The site on this target poses a mixed chemical problem. Arginines crowd it (Arg2, Arg21, Arg23, Arg24, Arg60), with acidic Glu18, Glu28 and Asp30 among them, and between the charges lie small greasy footholds: Met1, Ala22, Pro26, Ile27 and Pro58. A binder has to cover the greasy parts while leaving no charge or polar group badly placed. The target is a STAS domain-containing protein from Pseudomonadota, and the binder is a nanobody. Every structure and every binding effect described here is a computer prediction; nothing has been measured.

Target sequence: MRLASHLDLGAAAPLLAEFKRARRQPIEVDASAVERIGGLCLQALLAAEATWRADSVPFRIVQPSQSFVEALRLAGAESILMPEATQ

Starting nanobody: QVQLVESGGGLVQAGGSLRLSCAASGATSSISSMTWFRQAPGKEREFVAAVFLRSGSITYLPSVKGRFTISRDNAKNTVYLQMSSLKPEDTAVYYCGGLVYSSSTGTIRDDYWGQGTQVTVSS

In silico complex, binder last:
Amino acid sequence: MRLASHLDLGAAAPLLAEFKRARRQPIEVDASAVERIGGLCLQALLAAEATWRADSVPFRIVQPSQSFVEALRLAGAESILMPEATQ
Amino acid sequence: QVQLVESGGGLVQAGGSLRLSCAASGATSSISSMTWFRQAPGKEREFVAAVFLRSGSITYLPSVKGRFTISRDNAKNTVYLQMSSLKPEDTAVYYCGGLVYSSSTGTIRDDYWGQGTQVTVSS
């Protein structure tokens, strides 16, 4: 699954629909194209991680852009969404 | 569009081994991951092992790590689950699942499930 470059308010509903379609299957979320992420899309990612964790199915963010990592750090979400990247 | 067919199930004694196969047919070039699940009677389906075809990453359910090995044969579009040191609690119907991405957008288009193969481990 590849994230769009601009994850603004208008991207939140399509993003949630993709997670709903893939539910109960392992997922790698490619964040390489991300230039901006808004609060609603960030909440969608957190909700997806929690759903996959509750289902005991692997969820991973891969190839994160610098902008994506910075946004996660500013929101305090890096340890939740990318636990392998934190020490 | 994509069909997944499992095979290789059967009856085996505890401590024994089986090799399951999941053969994919149809529009297989867009498959991004192939996954084994299992469902025991009266229980919810659980994840067992997955391979992500683009990255090559492999993940296992902790209780099967070291006993089960997932592998693939890209020429045959087939994923295998080699099961060893089998226990009665491994008794279940084993299912193969897969995700298909849009080649142009990388968004998730479809998910697919096989019909399952029975594995029975007797003590």

Binder residues are numbered sequentially along the chain shown, not by an antibody scheme.

In the starting model, the binder's Phe52 (CDR2) covers the target's Pro26, Ile27 and Glu28, while Ser55 and Ser57 hydrogen-bond to Glu28. Framework Phe37 and Phe47 rest on the stretch from Arg24 to Pro26 and on Pro58. The long CDR3 lies along Met1, Arg2, Glu18, Arg21, Ala22 and Gln25. This design serves as the baseline at the outset.

The first candidate carries Y101L+I108V, both in CDR3. Tyr101 packs against the target's Met1 and hydrogen-bonds to its backbone; Ile108 sits on Met1, Arg21 and Ala22, with a backbone hydrogen bond to Glu18. Assessed together, the two mutations give a binder that is predicted to outperform the running best, and it becomes the baseline. Leu101 keeps the Met1 contact without the hydrogen bond. Val108 keeps its neighbours, and its backbone now bonds to Arg21 as well as Glu18. Probably a purely greasy side chain suits Met1 well enough to do without the tyrosine's hydroxyl, though the two effects can't be separated.

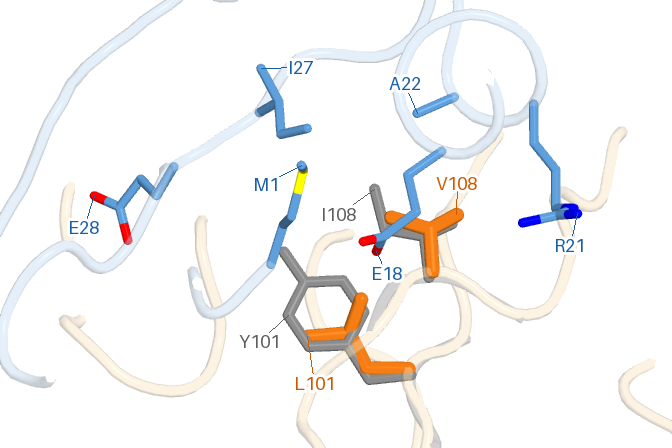
Y101L+I108V beside the target's Met1, Glu18, Arg21 and Ala22, with the old side chains gray, the new ones orange and the target's residues blue. Throughout, dashed lines are the polar contacts of just the one model drawn; a bond that most other predictions lack is treated as absent in the text.

The next candidate combines S55G+L99E+G106T. In the baseline, Ser55 (CDR2) hydrogen-bonds to the target's Glu28, Leu99 (CDR3) packs on Ala22 and Gln25, and Gly106 (CDR3) makes a backbone-to-backbone hydrogen bond with Arg2. Here the three are examined as a set, and binding to the target is predicted to be strongly diminished by them. The model finds no placement it trusts, so no new contacts can be read. One likely factor is that glutamate puts a charge where leucine had met the nonpolar Ala22, but the set doesn't show which mutation matters most.

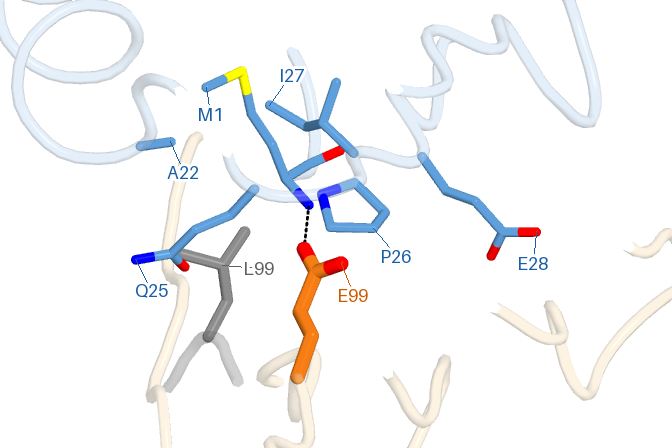
L99E near the target's Ala22, Gln25 and Pro26.

S55H+L99W returns to two of those positions: Ser55, with its hydrogen bond to the target's Glu28, and Leu99, on Ala22 and Gln25. Mutant: S55H+L99W; predicted classification: strongly affinity-reducing. Again the binder has no dependable position on the target. Both new side chains are much larger than the old ones, so crowding is a plausible cause, with the blame unassigned between them.

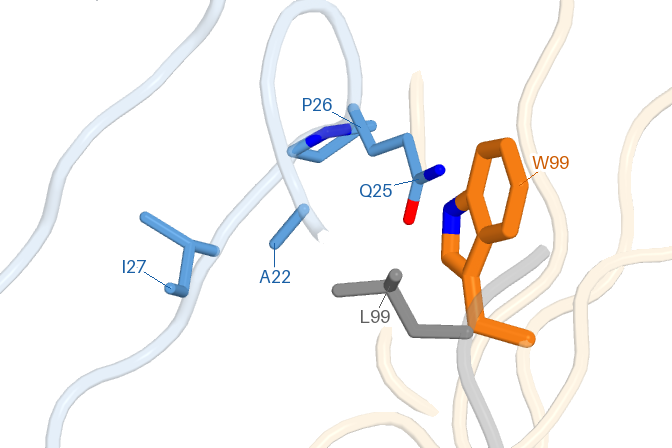
L99W near the target's Ala22, Gln25, Pro26 and Ile27.

L101I+T105N stays within CDR3. Leu101 packs on the target's Met1, and Thr105 only grazes Arg2. Now, when it comes to this pair, predicted binding to the target stays about where it was, so the baseline is kept. Ile101 has a looser hold on Met1 than leucine had, and Asn105 still skims Arg2. Leucine and isoleucine are equally greasy and equal in size, which probably explains why so little changes.

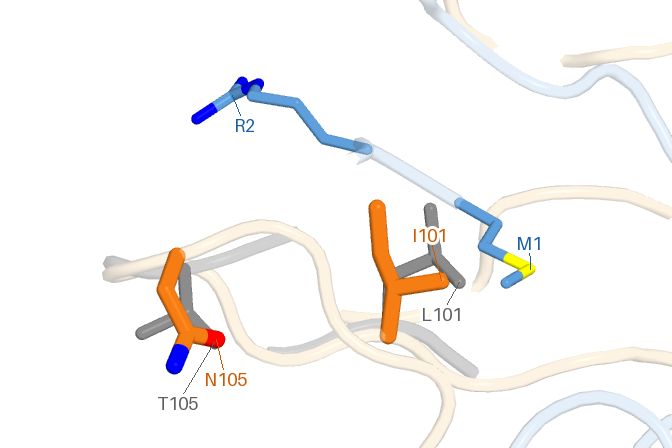
L101I+T105N beside the target's Met1 and Arg2.

F52H+L99N+V108K touches three contact positions at once. Phe52 covers the target's Pro26, Ile27 and Glu28; Leu99 packs on Ala22 and Gln25; Val108 packs on Met1, Arg21 and Ala22 and holds Glu18 and Arg21 through its backbone. The triple mutation is predicted to impair binding, and the expected loss is large. No reliable pose remains. Each change swaps a greasy side chain for a more polar one, and Lys108 also brings a positive charge close to Arg21, so lost greasy contact and charge repulsion are both reasonable suspects.

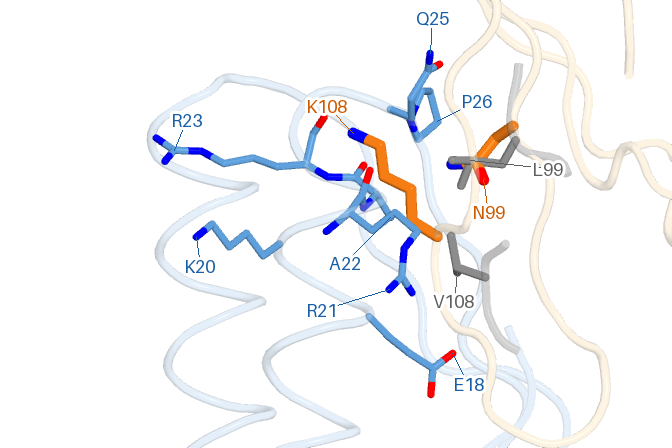
V108K and L99N laid onto the earlier pose, near the target's Glu18, Arg21, Ala22 and Gln25.

T35Q is a single mutation in CDR1, where Thr35 packs on the target's Pro26. Assessed alone, T35Q gives a binder predicted to underperform the running best by a wide margin. The model can't settle the complex, so the new contacts are unknown. Glutamine is longer than threonine, and the likely reading is that the space beside Pro26 has no room for it.

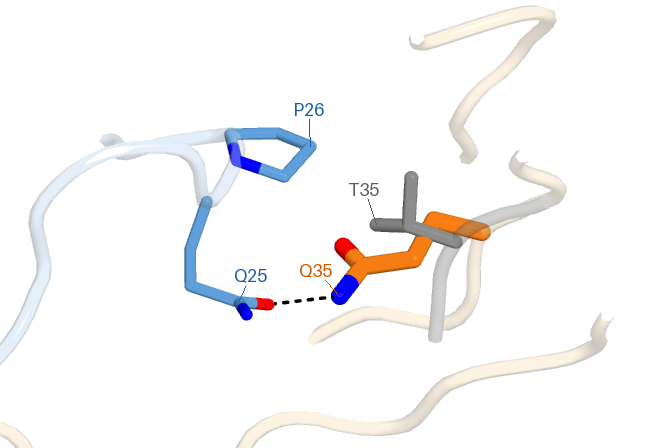
T35Q beside the target's Gln25 and Pro26.

T35D+F52S+G106S spans all three loops. Thr35 packs on the target's Pro26, Phe52 covers Pro26, Ile27 and Glu28, and Gly106 shares its backbone hydrogen bond with Arg2. Here the three mutations are examined together, and binding to the target is predicted to be greatly diminished by them. No credible interface is left to inspect. Serine at position 52 gives up the large aromatic surface, and Asp35 sets a charge against a proline; either could contribute, and so could the change at Gly106.

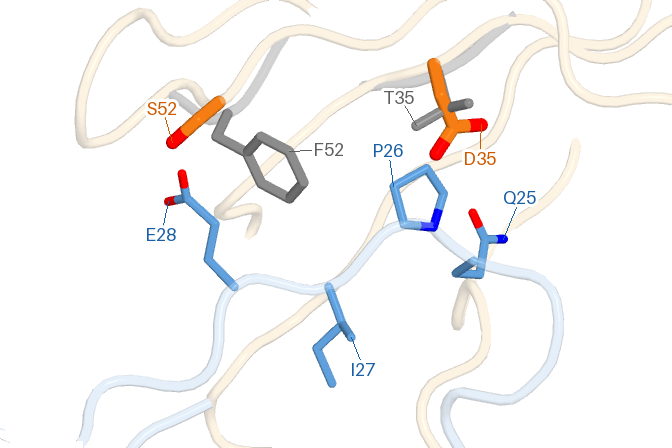
T35D and F52S laid onto the earlier pose, near the target's Pro26, Ile27 and Glu28.

F52L+L101F trades sizes between two greasy positions. Phe52 lies over the target's Pro26, Ile27 and Glu28, and Leu101 packs on Met1. Mutant: F52L+L101F; predicted classification: strongly affinity-reducing. The complex loses its well-defined position. Both sites stay greasy, so polarity is not the issue; size and shape probably are, with a smaller side chain at 52 and a bulkier one at 101. Which of the two does the harm stays open.

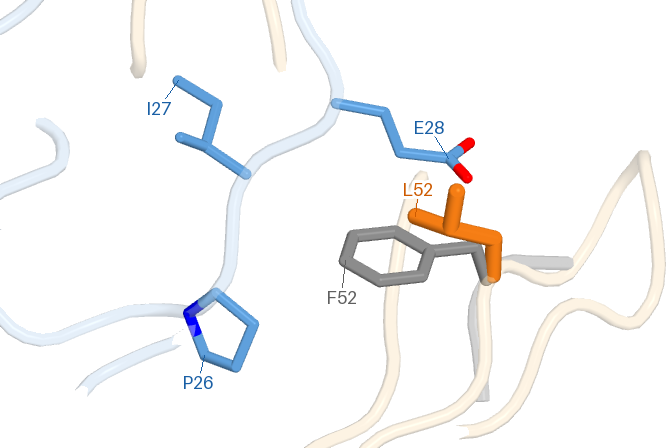
F52L laid onto the earlier pose, near the target's Pro26, Ile27 and Glu28.

G106I tests Gly106 by itself. This CDR3 glycine makes the backbone-to-backbone hydrogen bond with the target's Arg2. Now, when it comes to G106I, predicted binding to the target gets much worse. The model offers no trustworthy contacts for Ile106. Glycine has no side chain, whereas isoleucine is bulky, so the backbone probably can't keep its place against Arg2 with that bulk attached.

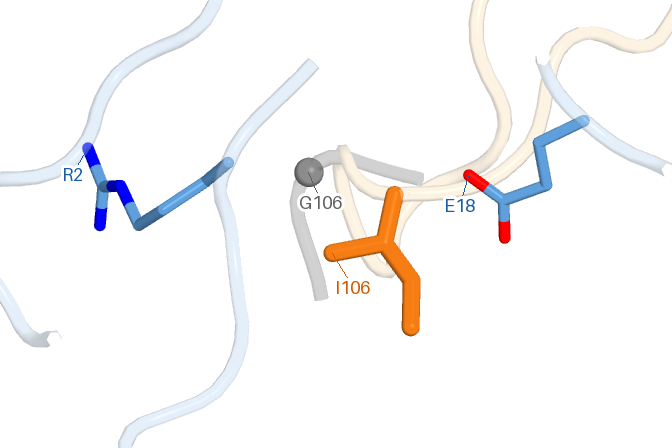
G106I near the target's Arg2 and Glu18.

D111A lies near the end of CDR3, where Asp111 comes only marginally close to the target's Arg21 and Gln25. D111A is predicted to improve binding, and this candidate becomes the baseline. Ala111 now packs on Gln25, and the binder's framework Trp113 gains a contact with Arg24. An acid near an arginine might look worth keeping, but here it made little contact; the small, uncharged alanine seems to sit more comfortably against Gln25.

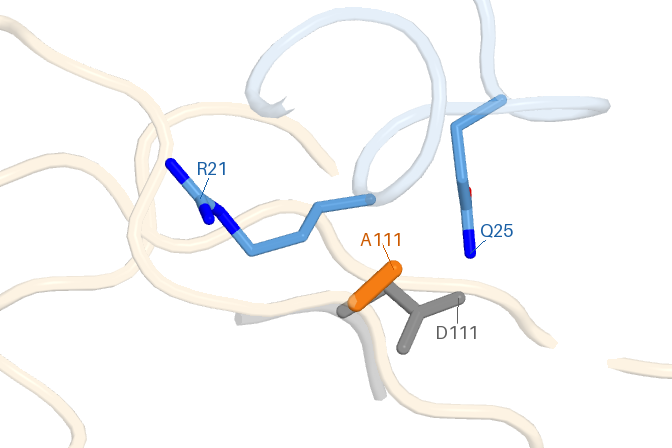
D111A beside the target's Arg21 and Gln25.

G106N+V108S changes two CDR3 residues. Gly106 has its backbone bond to the target's Arg2, and Val108 packs on Met1, Glu18, Arg21 and Ala22 while its backbone holds Glu18 and Arg21. Assessed as a pair, the mutations give a binder predicted to underperform the running best, again by a wide margin. Asn106 holds nothing steadily, and Ser108 keeps only Arg21. The binder's Leu101 loses Met1 and Thr107 loses Glu18, while Arg109 picks up Met1. Serine is smaller and more polar than valine, which probably weakens the greasy contact, though Asn106 may share the blame.

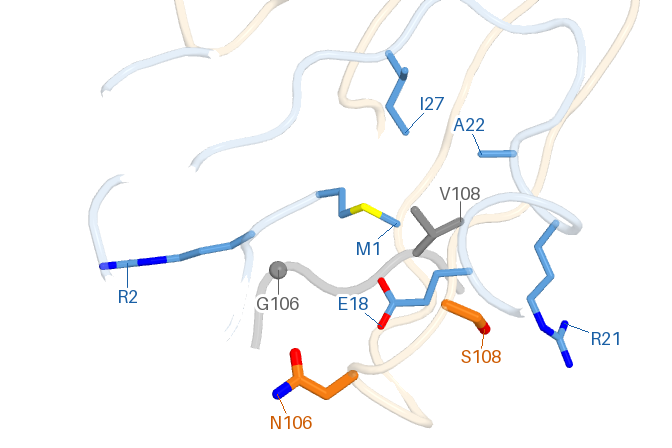
G106N+V108S near the target's Met1, Arg2, Glu18, Arg21 and Ala22.

I31L is in CDR1, at a residue with no lasting contact with the target. Here I31L is examined alone, and binding is predicted to be essentially unaffected by it, so the baseline stands. Leu31 makes no steady contact either. A like-for-like greasy swap away from the interface would be expected to matter little.

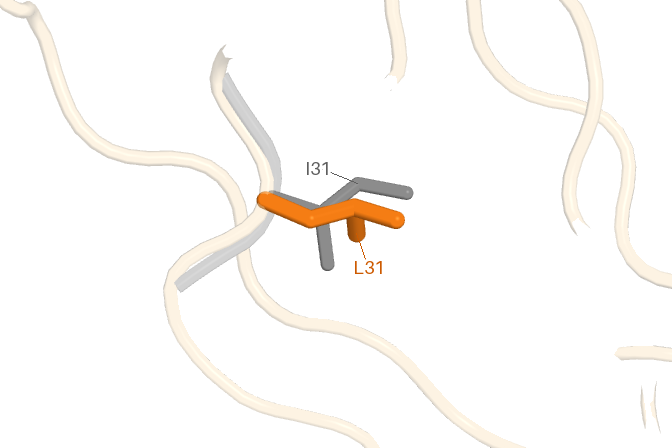
I31L in CDR1, with no target residue close enough to be drawn.

G97T sits at the start of CDR3, where Gly97 lies at the edge of contact with the target's Gln25. Mutant: G97T; predicted classification: strongly affinity-reducing. The model no longer places the binder with confidence. So slight a contact doesn't explain so large a loss; perhaps the loop has no space for a side chain here.

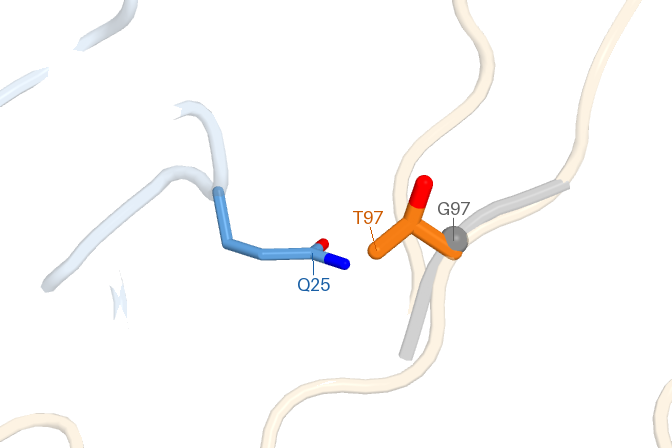
G97T laid onto the earlier pose, near the target's Gln25.

V108G isolates position 108, where Val108 packs on the target's Met1, Glu18, Arg21 and Ala22 and adds backbone hydrogen bonds to Glu18 and Arg21. Now, when it comes to V108G, predicted binding to the target gets far worse. Gly108 merely skims Glu18 and Arg21. Contacts nearby go too: Leu101 with Met1, Gly106 with Arg2 and Thr107 with Glu18. A new backbone bond from Ala111 to Arg21 doesn't make up for them. Glycine has no side chain to fill valine's place, which is the probable root of the loss.

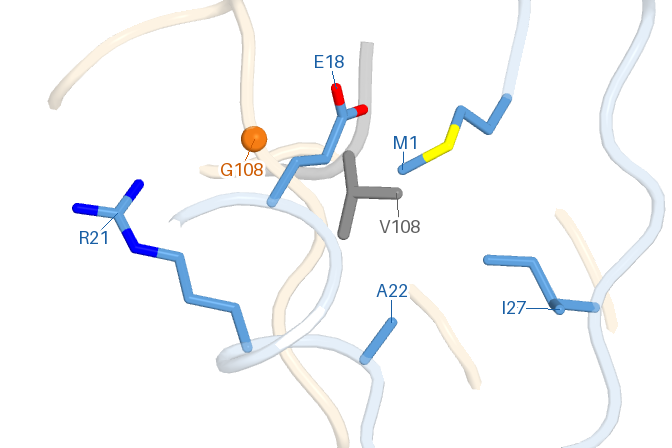
V108G near the target's Met1, Glu18, Arg21 and Ala22.

G106K+V108P alters the same stretch, with Gly106 bonded to the target's Arg2 and Val108 packed among Met1, Glu18, Arg21 and Ala22. The pair is predicted to impair binding, by a plain margin. Neither Lys106 nor Pro108 holds the target steadily, and Thr107 leaves Glu18. In exchange, the binder's Arg109 forms a salt bridge with Glu18 and Leu101 packs on Ile27. The new charge pair evidently doesn't compensate in the model, perhaps because the greasy contact of Val108 is gone.

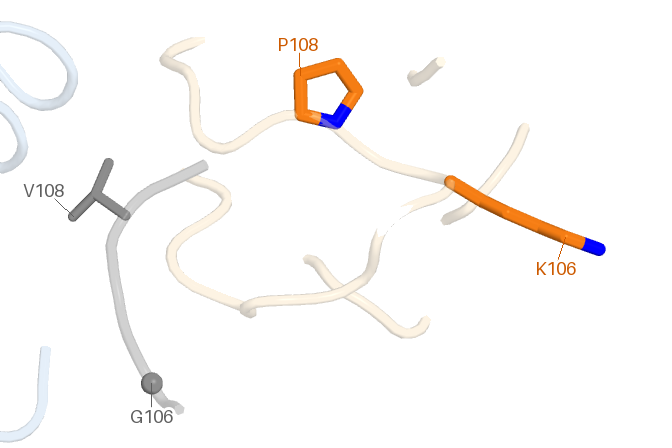
G106K+V108P with the old binder laid onto the new pose, where no target residue is close enough to be drawn.

L99R tests Leu99 alone, which packs on the target's Ala22 and Gln25. Assessed alone, L99R gives a binder predicted to underperform the running best. Yet Arg99 keeps both neighbours, its side chain hydrogen-bonds to the backbone of Ala22, Gln25 and Pro26, and its own backbone bonds to Gln25. The contacts alone would suggest a gain. A possible cost is the added positive charge in a region already rich in arginines.

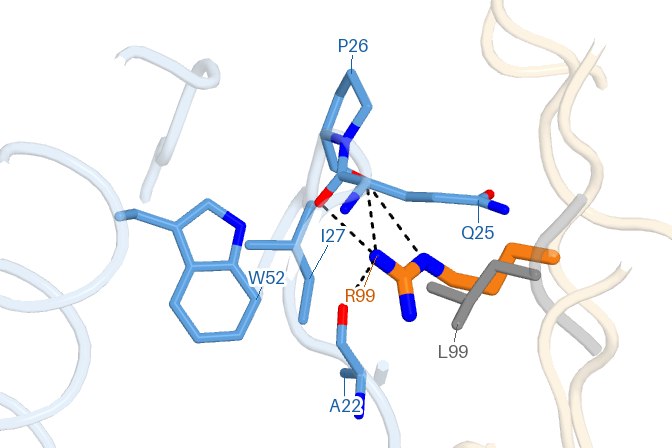
L99R near the target's Ala22, Gln25 and Pro26.

S33N+G98F+S103P brings one mutation in CDR1 and two in CDR3. Ser33 just brushes the target's Pro26, Gly98 makes a backbone hydrogen bond to Gln25, and Ser103 has no steady contact. Here the three are examined together, and binding to the target is predicted to be enhanced by them; the candidate becomes the baseline. The side chain of Asn33 now hydrogen-bonds to the backbone of Pro26. Phe98 keeps the backbone bond to Gln25, and Pro103 still touches nothing steadily. The asparagine's new bond is the clearest visible gain, but the share of each mutation is unknown.

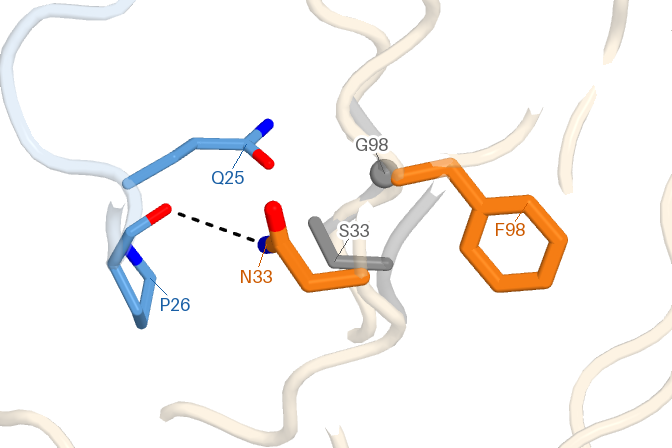
S33N+G98F near the target's Gln25 and Pro26.

F98T revisits position 98, where the backbone of Phe98 bonds to the target's Gln25. Mutant: F98T; predicted classification: close to affinity-neutral, so the baseline is kept. Thr98 retains that backbone bond. Around it contacts are traded: Asn33 turns from the backbone of Pro26 to Gln25, Leu99 swaps its backbone bond to Gln25 for packing on it, Arg109 gains a backbone bond to Arg21, and Val108 no longer packs on Arg21. Since the position's main contact comes from the backbone, the aromatic ring is probably not essential.

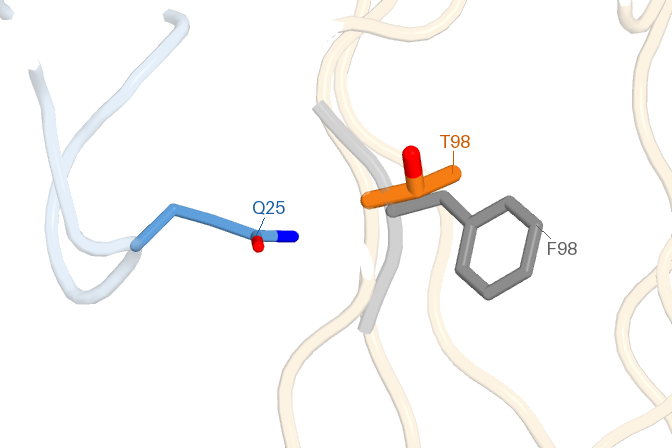
F98T beside the target's Gln25.

F98Y puts a different aromatic residue at the same place, against the same backbone bond to the target's Gln25. Now, when it comes to F98Y, predicted binding to the target gets worse. Tyr98 hardly meets Gln25 and its backbone bond is gone, as is that of Leu99; Leu101 also comes off Met1. These losses fit the result, but why tyrosine's one extra hydroxyl should cause them isn't clear from the contacts.

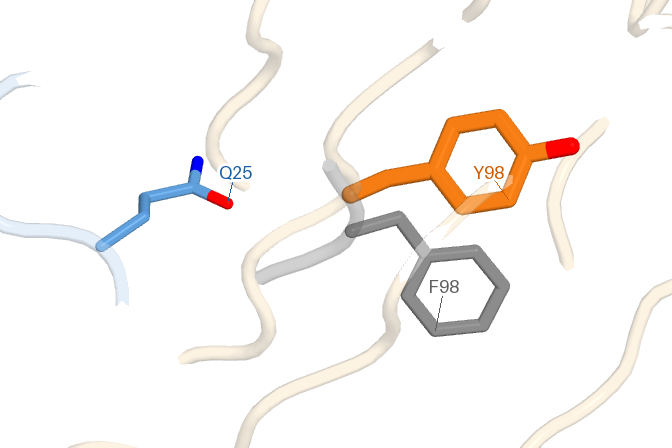
F98Y beside the target's Gln25.

The overall best is therefore the baseline that carries S33N, G98F, Y101L, S103P, I108V and D111A. It is predicted to bind far better than the starting nanobody, and the model is confident of its pose.

Final nanobody: QVQLVESGGGLVQAGGSLRLSCAASGATSSISNMTWFRQAPGKEREFVAAVFLRSGSITYLPSVKGRFTISRDNAKNTVYLQMSSLKPEDTAVYYCGFLVLSPSTGTVRDAYWGQGTQVTVSS

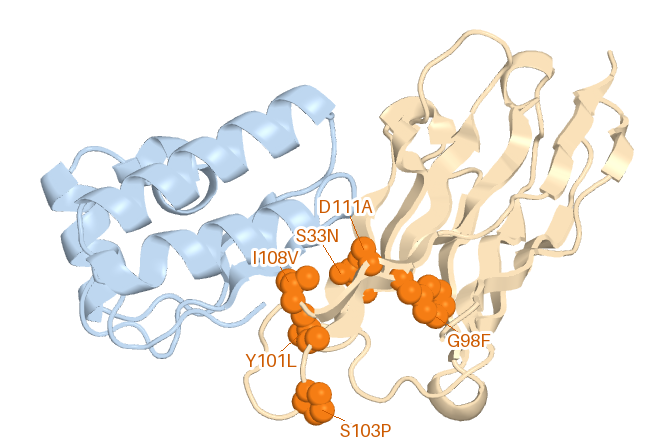
The whole final complex, with the target pale blue, the binder pale orange and the side chains that differ from the start shown as orange spheres.

What this target wants from a binder, as far as the predictions go, is snug greasy contact held in place by backbone hydrogen bonds. They favor valine at 108, against Met1, Glu18, Arg21 and Ala22: removing its side chain alone is very costly, and lysine, serine and proline also fail there, though always alongside other mutations. They favor leucine at 101 for Met1, with isoleucine about as good.

Near Pro26, they favor compact threonine at 35, and asparagine at 33 looks helpful, though it was only tried with two companions. Phenylalanine at 52 seems worth keeping over Pro26, Ile27 and Glu28; histidine, serine and leucine all accompany large losses, but never alone. Leucine at 99 is the safest choice seen: arginine alone is worse despite extra hydrogen bonds, and the other replacements come only in failing combinations. Ser55, bonded to Glu28, is likewise best left alone, on similarly tangled evidence.

Glycine is favored at 97 and 106, where a single larger residue is enough to undo the predicted complex. At 98, phenylalanine and threonine serve about equally and tyrosine does not; at 111, small uncharged alanine is preferred to aspartate. The things to avoid are bulk at the tight glycines and at 35, lost greasy surface at 108, and probably new positive charge beside the arginines, even when it promises additional contacts.